Researcher: The target is a ribosome recycling factor family protein from Vibrio.

Target sequence: MNNEPLTIALPSLIHRIGGDVVKRAKISAAEHGCELKRIRRSRNWQAIGQATDVKCWCQWLAREEPETTRFLTTKLETALAANPTMLETIEEKLLKLVLADPNITLANLMEQTNCTLAQARTARFDAEVL

Starting nanobody, numbered sequentially: EVQLVESGGGVVQPGGSLRLSCAASGFTSGGGVWYWYRQAAGIERELIARITISGPTYYVDSVKGRFTISRDNSENTMYLQMNSLRAEDTGLYYCAKLRIDYDTADTELIWGQGTLVTVSS

Backbone model:
Amino acid sequence: MNNEPLTIALPSLIHRIGGDVVKRAKISAAEHGCELKRIRRSRNWQAIGQATDVKCWCQWLAREEPETTRFLTTKLETALAANPTMLETIEEKLLKLVLADPNITLANLMEQTNCTLAQARTARFDAEVL
Amino acid sequence: EVQLVESGGGVVQPGGSLRLSCAASGFTSGGGVWYWYRQAAGIERELIARITISGPTYYVDSVKGRFTISRDNSENTMYLQMNSLRAEDTGLYYCAKLRIDYDTADTELIWGQGTLVTVSS
């Protein structure tokens, strides 16, 4: 499964949290495998990263700079909450479906998740050995 | 004088294991993202594994479940444990680490020299 990154809009970020905070946030984003960048010809910024990276980065910000980054962490949290399945691996998603419906067919697993046949078979096997 | 030095490559039979190491020196902080790439003959270098400061990992599908990336921050060293090796895993393995300029927030990817892994029967 190719994991599509989250893109989170951050309107007028410098106005909201200040240029110094934005610079530090760019550094911490990079340390977490994320990117914080300004949208060209705009006051608006965006954060880009895999959902698991964004979650860890957000948790780090909330722990280390909770007051100064509140606007940023609120936006990151909202995006993560709107996309909860992006934190699941395809294997976890498939296992959850099989456990919830033991009679689910391989065809239905593939239709619902766009997984391969091999992935659907593996999920069925893993559910049986739990 | 920023430097990455890989070690642990060698010749192994199919199904065998190797552990690669990457030692970093000259970095001003322990931050950033660590990567393993590999390059087989005649093929472009490909990302195979990545680990961030908080610990999230990435693996390309062809190594998932067989390879494990880890790091030891106290030794400034990253590892790649390679199990169930296949002939297709033969190649030159490079570590890379993201260097971050903490004054400007600019980033640069720093590369090691590579260590050769040969899987043959």
């Amino acid at each position: 499964m190719n994991n599509e990154p989250l893109t989170i809009a951050l309107p007028s970020l410098i106005h909201r949290i200040g240029g110094d905070v934005v610079k530090r946030a760019k550094i911490s984003a990079a340390e977490h495998g994320c990117e914080l960048k300004r949208i060209r010809r705009s006051r608006n910024w965006q954060a880009i990263g895999q959902a698991t990276d964004v979650k860890c980065w957000c948790q780090w910000l909330a722990r280390e700079e909770p007051e100064t980054t509140r606007f940023l962490t609120t936006k990151l949290e909202t995006a993560l909450a709107a996309n909860p399945t992006m934190l699941e691996t395809i294997e976890e998603k498939l296992l959850k479906l099989v456990l919830a419906d033991p009679n689910i067919t391989l065809a239905n697993l593939m239709e619902q998740t766009n997984c391969t046949l091999a992935q659907a078979r593996t999920a069925r096997f893993d559910a049986e050995v739990l | 004088e920023v430097q990455l030095v890989e070690s642990g490559g060698g010749v192994v039979q199919p199904g065998g294991s190797l552990r690669l190491s990457c030692a970093a020196s000259g970095f001003t902080s322990g931050g950033g993202v660590w990567y393993w790439y590999r390059q087989a003959a005649g093929i472009e270098r490909e990302l195979i594994a990545r680990i961030t400061i908080s610990g999230p990992t990435y693996y390309v599908d062809s190594v998932k479940g067989r390879f494990t990336i880890s790091r030891d921050n106290s030794e400034n060293t990253m590892y790649l444990q390679m199990n169930s090796l296949r002939a297709e895993d033969t190649g030159l393995y490079y570590c890379a680490k993201l260097r971050i300029d903490y004054d400007t927030a600019d980033t640069e990817l720093i590369w090691g020299q590579g260590t050769l892994v040969t899987v043959s029967s």

Modeller: The structures and binding effects are all computed, so they are plausible estimates rather than measurements.

Researcher: The first trial is T52S, P56L and A105W. Binder Thr52 rests on target His32, Pro56 on target Cys56, and Ala105 on target Lys26 and Ile27.

Modeller: This is expected to hurt badly. No reliable pose emerges. Tryptophan may be too bulky against the helix, but any of the three could be responsible.

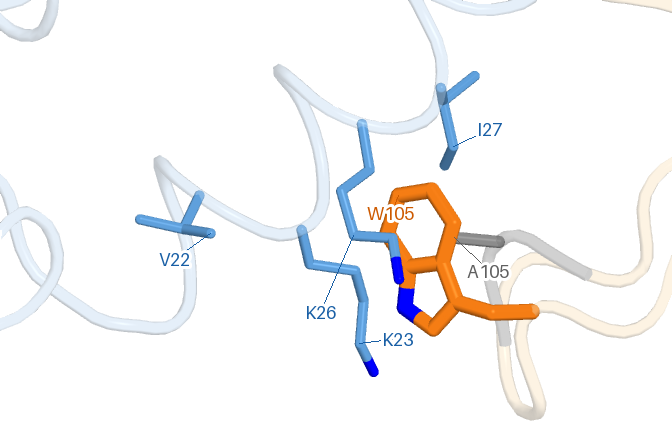
A105W overlaid on the earlier pose, with the old side chain gray, the new one orange, and target Val22, Lys23, Lys26 and Ile27 blue. Dashes in these pictures mark polar contacts in a single prediction; the text counts only contacts that most of the models share.

Researcher: What about P56A, Y58T and A105D? Binder Pro56 and Ala105 have those same contacts, while Tyr58 has no steady partner.

Modeller: They are expected to hurt. The binder's placement becomes uncertain, perhaps because aspartate puts a charge against the target's nonpolar Ile27.

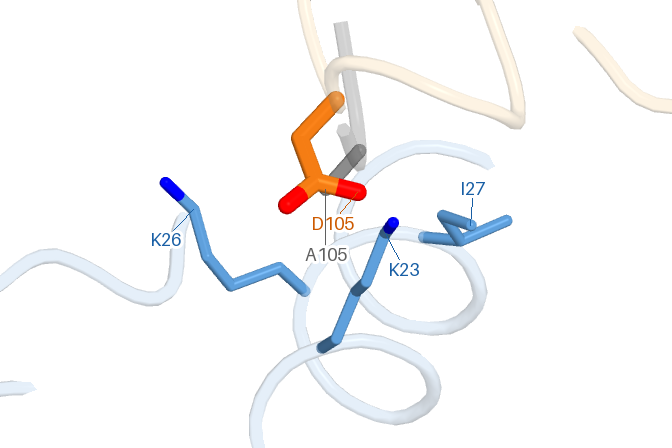
A105D beside target Lys23, Lys26 and Ile27.

Researcher: And R50N with Y102V? Binder Arg50 forms a salt bridge with target Asp53. Tyr102 lies against target Ile27 and Glu31, hydrogen-bonding to the latter.

Modeller: Predicted binding is about unchanged, so the starting design remains the current lead. Binder Asn50 has no steady contact, and Val102 only grazes target Lys23 and Ile27. The pose shifts, giving up packing on target Cys56. The contacts don't explain why these losses are tolerated.

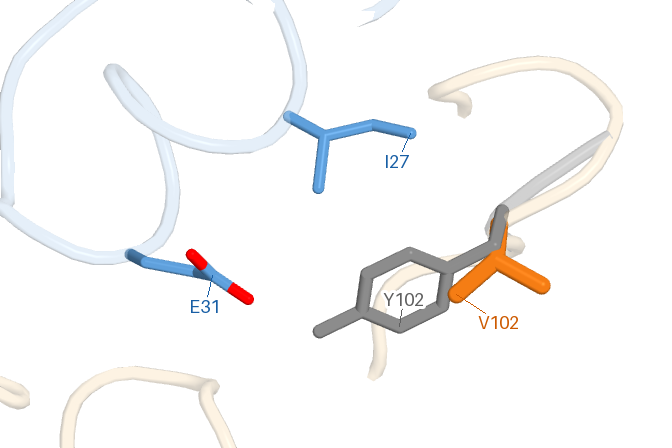
Y102V beside target Ile27 and Glu31.

Researcher: Y102L and A105V change that same tyrosine and the alanine on target Lys26 and Ile27. What happens?

Modeller: The pair is expected to hurt. Binder Val105 keeps alanine's contacts and adds target Lys23, but Leu102 holds only target Ile27. Losing target Glu31 may matter here, although the previous trial tolerates that.

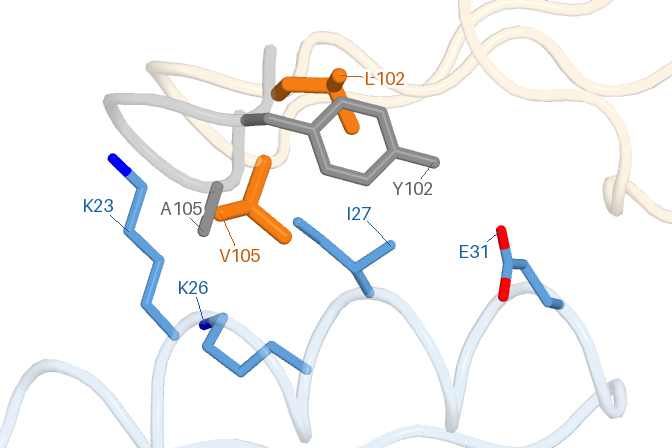
A105V and Y102L with target Lys23, Lys26, Ile27 and Glu31.

Researcher: Next are I53D and, at that same alanine, A105L. Binder Ile53 touches target Glu31 and His32, with a backbone-to-backbone hydrogen bond to Glu31.

Modeller: These are expected to hurt greatly. There is no dependable pose, and one possible cause is repulsion between the new aspartate and target Glu31.

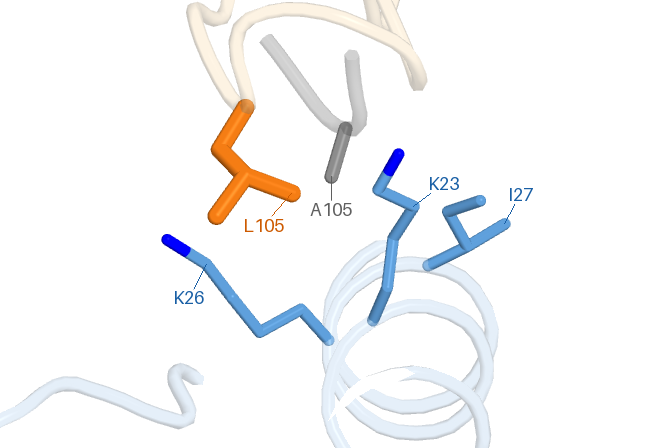
A105L overlaid on the earlier pose, near target Lys23, Lys26 and Ile27.

Researcher: How about I53P with I100V? Binder Ile53 has the contacts just described, and Ile100 covers target Ile27, Ala30 and Glu31.

Modeller: Expect them to hurt severely. The binder finds no clear position. Proline lacks an amide hydrogen and restricts the backbone, which may disturb this loop's pairing with target Glu31.

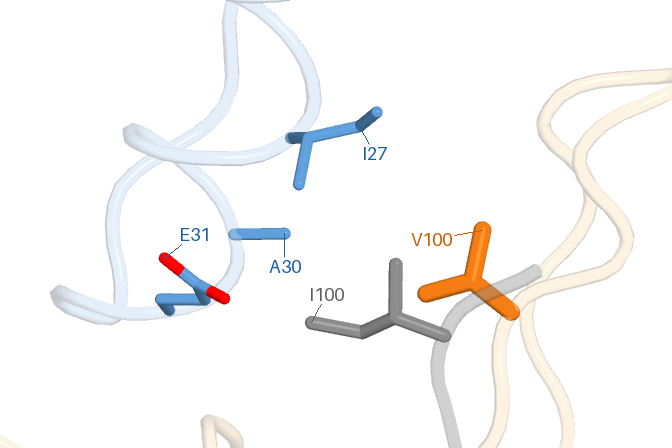
I100V overlaid on the earlier pose, near target Ile27, Ala30 and Glu31.

Researcher: Then P56S, Y58E and A105V? Binder Pro56 sits on target Cys56, Tyr58 is unengaged, and Ala105 meets target Lys26 and Ile27.

Modeller: Together they are expected to help, and this becomes the current lead. Binder Val105 spans target Lys23, Lys26 and Ile27. Glu58 hydrogen-bonds to the backbone of target Met1, which binder Leu47 now touches too. Ser56 only brushes target Asp53 and Cys56, and binder Ser54 loosens from Cys56. Valine plausibly suits the isoleucine and the lysines' hydrocarbon stems, but it also appears in the unfavorable pair with Y102L, so it cannot take sole credit.

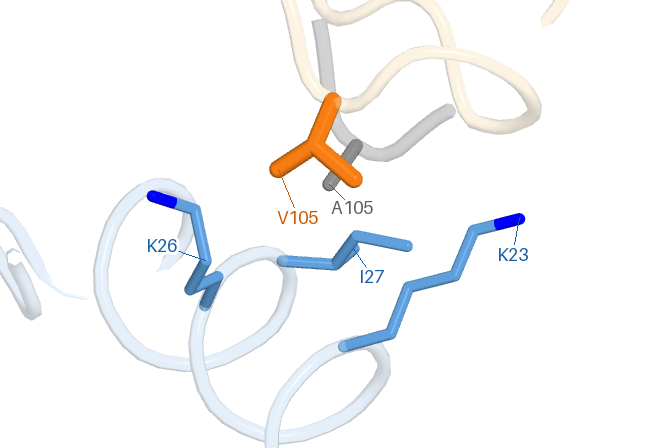
A105V beside target Lys23, Lys26 and Ile27.

Researcher: From there, what do T52S and E58W do? Binder Thr52 contacts target His32, and Glu58 holds target Met1.

Modeller: They are expected to hurt a great deal. In a shifted pose, binder Ser52 hydrogen-bonds to target Asp53, and Tyr59 and Gly65 reach target Asn114. Trp58 finds no steady partner. Losing target Met1 and binder Ile53's hold on target Glu31 probably outweighs the gains.

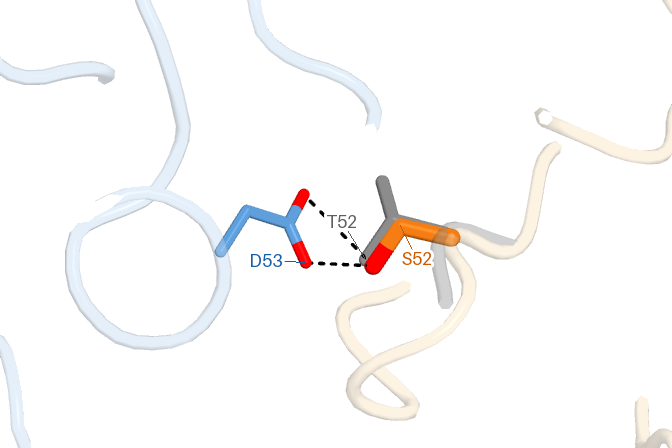
T52S near target Asp53, with the old binder overlaid on the new pose.

Researcher: And S54H with S56Y? Both binder serines skim target Cys56, with Ser54 also near target His32 and Ser56 near target Asp53.

Modeller: The combination is expected to hurt badly. Binder His54 packs and hydrogen-bonds with target His32 and Trp60, and Tyr56 leans on target Cys56, while Ile53 loses target His32. The contacts alone don't explain the drop, though two rings may crowd the loop.

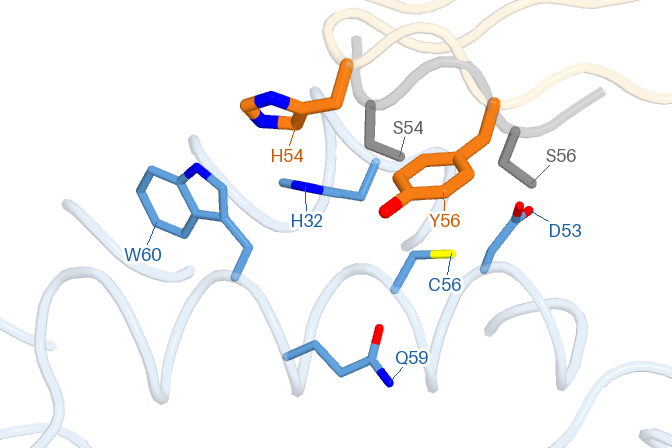
S54H and S56Y with target His32, Asp53, Cys56, Gln59 and Trp60.

Researcher: What of R50M and D103S? Binder Arg50 pairs with target Asp53, and Asp103's backbone hydrogen-bonds to target Lys23.

Modeller: They are expected to hurt heavily, leaving no trustworthy pose. Methionine cannot form the salt bridge, but the trial with R50N tolerates its loss, so the cause is unclear.

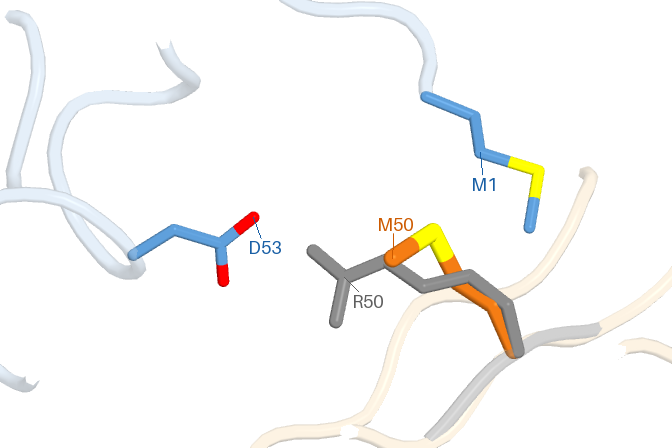
R50M overlaid on the earlier pose, near target Met1 and Asp53.

Researcher: R50Y and I53M replace that arginine and the isoleucine on target Glu31 and His32. How do they fare?

Modeller: Expect these to hurt sharply too. The binding position is unresolved. A ring and a longer nonpolar chain might fit poorly, but their effects can't be separated.

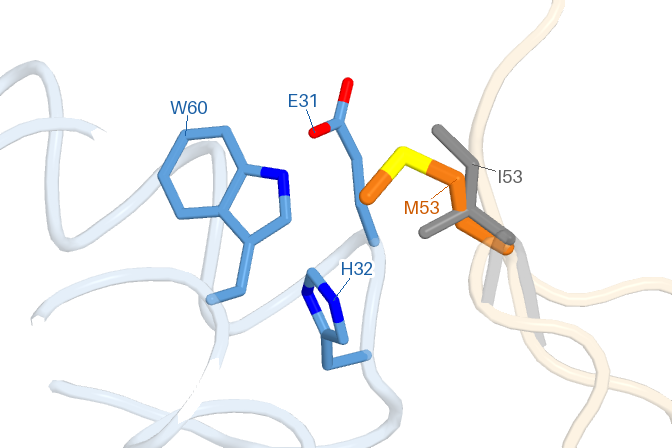
I53M overlaid on the earlier pose, near target Glu31, His32 and Trp60.

Researcher: Now S56A, E58K and T107E. Binder Ser56 brushes target Asp53 and Cys56, Glu58 holds target Met1, and Thr107 grazes target Ala30.

Modeller: This set is expected to hurt. Binder Lys58 touches target Met1 and Gln50, hydrogen-bonds to target Thr52 and forms a salt bridge with target Asp53. Ala56 and Glu107 make only faint contact. Binder Val33 gains target Glu31, while Ile100 loses target Ala30. The new polar pairings may not repay the cost of shedding water.

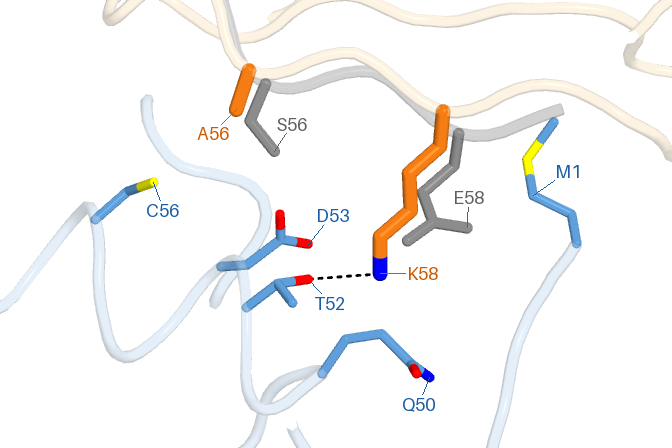
E58K and S56A with target Met1, Gln50, Thr52, Asp53 and Cys56.

Researcher: What about I53P and I100V on the current lead? Binder Ile53 still holds target Glu31 and His32, and Ile100 covers target Ile27, Ala30 and Glu31.

Modeller: This time they are expected to help, and both are carried forward. Binder Pro53 rests on target His32, and Val100 on target Ile27 and Glu31. The pose shifts, so binder Thr52 leaves target His32 and hydrogen-bonds to target Asp53, which loses its bridge to Arg50. Binder Ser54 bonds to target Thr52. The three mutations already adopted presumably make this arrangement accessible.

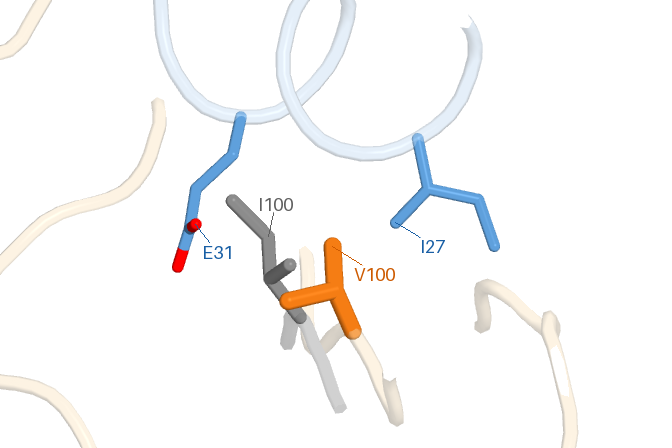
I100V near target Ile27 and Glu31, with the old binder overlaid on the new pose.

Researcher: And P53I with E58Y? Binder Pro53 sits on target His32, and Glu58 now just skims target Gln50.

Modeller: That is expected to hurt greatly. No convincing pose remains. The shifted loop may depend on proline's rigidity, though the tyrosine could also contribute.

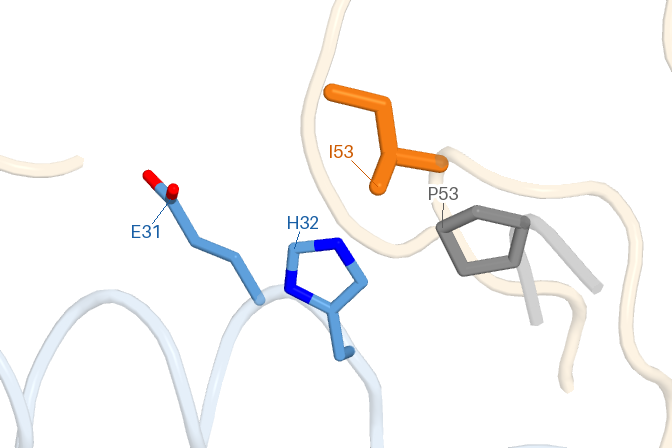
P53I beside target Glu31 and His32.

Researcher: Consider S54K, S56D and Y59R. Both binder serines hydrogen-bond to target Asp53, and Ser54 also engages target Thr52 and Cys56. Tyr59 bonds to target Asn114.

Modeller: The trio is expected to hurt severely, and the binder can't be placed reliably. Lysine may be too long for this close approach, and aspartate may repel target Asp53.

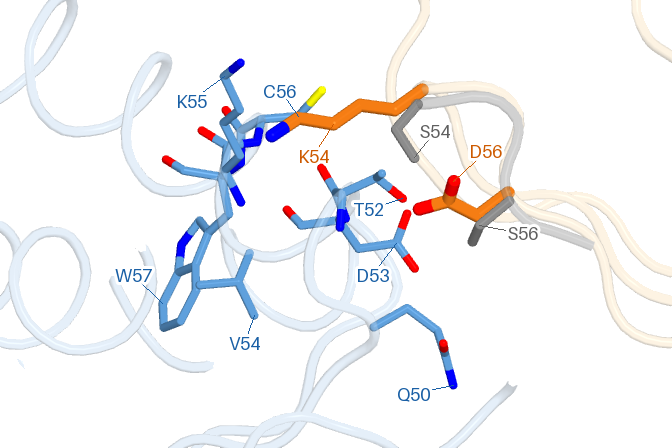
S54K and S56D overlaid on the earlier pose, near target Gln50, Thr52, Asp53 and Cys56.

Researcher: How about P53I, Y102E and T107K? Binder Pro53 touches target His32, and Thr107 target Ile27. Tyr102 lies across target Ile27, Ser28, Glu31 and Trp60, hydrogen-bonding to Glu31.

Modeller: Expect them to hurt. Binder Ile53 keeps target His32, but Glu102 merely grazes target Lys23 and Ile27, and Lys107 hardly reaches target Ala30. Val100 loses target Glu31. Despite added contacts with target Lys23 and Lys26, trading a broad ring for a negative charge near Glu31 is probably costly.

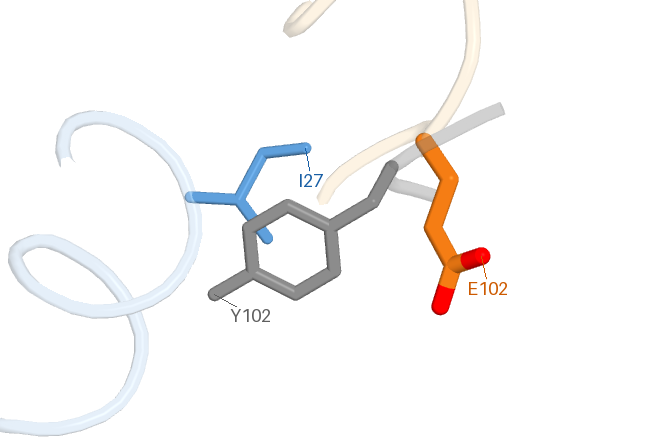
Y102E near target Ile27, with the old binder overlaid on the new pose.

Researcher: And G32S with S54A? Binder Gly32 brushes target Glu31. Ser54 hydrogen-bonds to target Thr52 and Asp53 and touches target Cys56.

Modeller: These are expected to help, and they join the current lead. Binder Ser32 still only brushes target Glu31. Ala54 nestles against target Thr52, Asp53 and Cys56, while binder Ser56 gains a hydrogen bond to target Thr52. Small size may matter more than a hydroxyl at position 54, though neither mutation is tested alone.

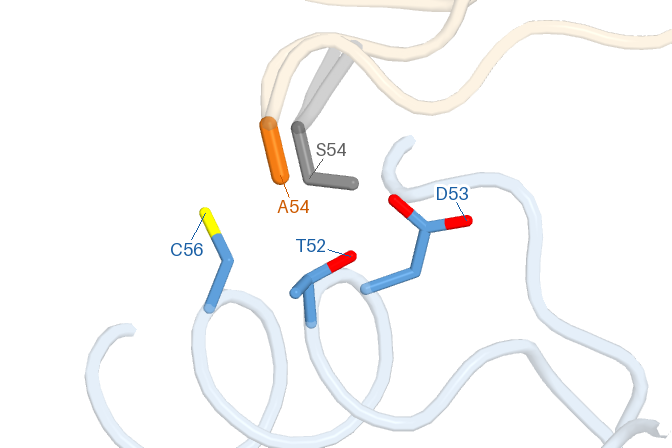
S54A beside target Thr52, Asp53 and Cys56.

Researcher: Which design is best overall?

Modeller: The one carrying G32S, I53P, S54A, P56S, Y58E, I100V and A105V. Its modelled interface is confident, and it is predicted to bind far better than the start.

Final sequence: EVQLVESGGGVVQPGGSLRLSCAASGFTSGGSVWYWYRQAAGIERELIARITPAGSTEYVDSVKGRFTISRDNSENTMYLQMNSLRAEDTGLYYCAKLRVDYDTVDTELIWGQGTLVTVSS

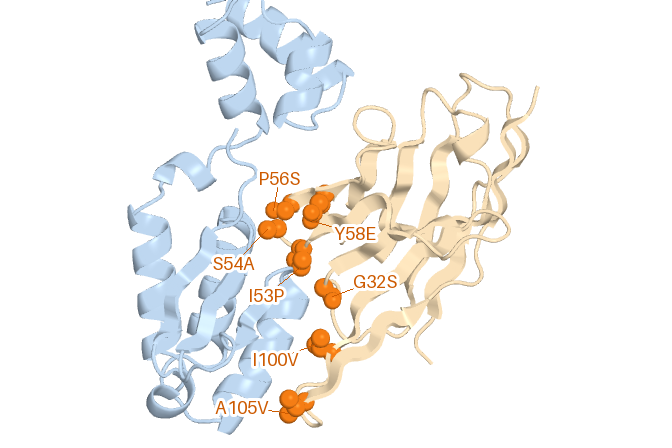
The final complex, with the target pale blue, the binder pale orange and side chains that differ from the start as orange spheres.

Researcher: What does this target want from a binder?

Modeller: In CDR3, the predictions favor nonpolar side chains along the target helix from Lys23 to Glu31. Binder Leu98 covers target Ala30, Val100 meets target Glu31, and Val105 and Thr107 share target Ile27. Tyr102 adds a ring against target Ile27, Ser28 and Trp60, plus a hydrogen bond to Glu31.

In CDR2, they favor compact residues: proline at 53 against target His32, alanine at 54 against target Cys56, and small hydroxyl side chains at 52 and 56 bonding to target Asp53. They disfavor combinations with bulky or charged residues at binder positions 54 and 56, acidic ones at 53, 102 or 105, or large ones at 105. These preferences all come from grouped mutations, and context matters, since the same pair is expected to hurt one design and help another.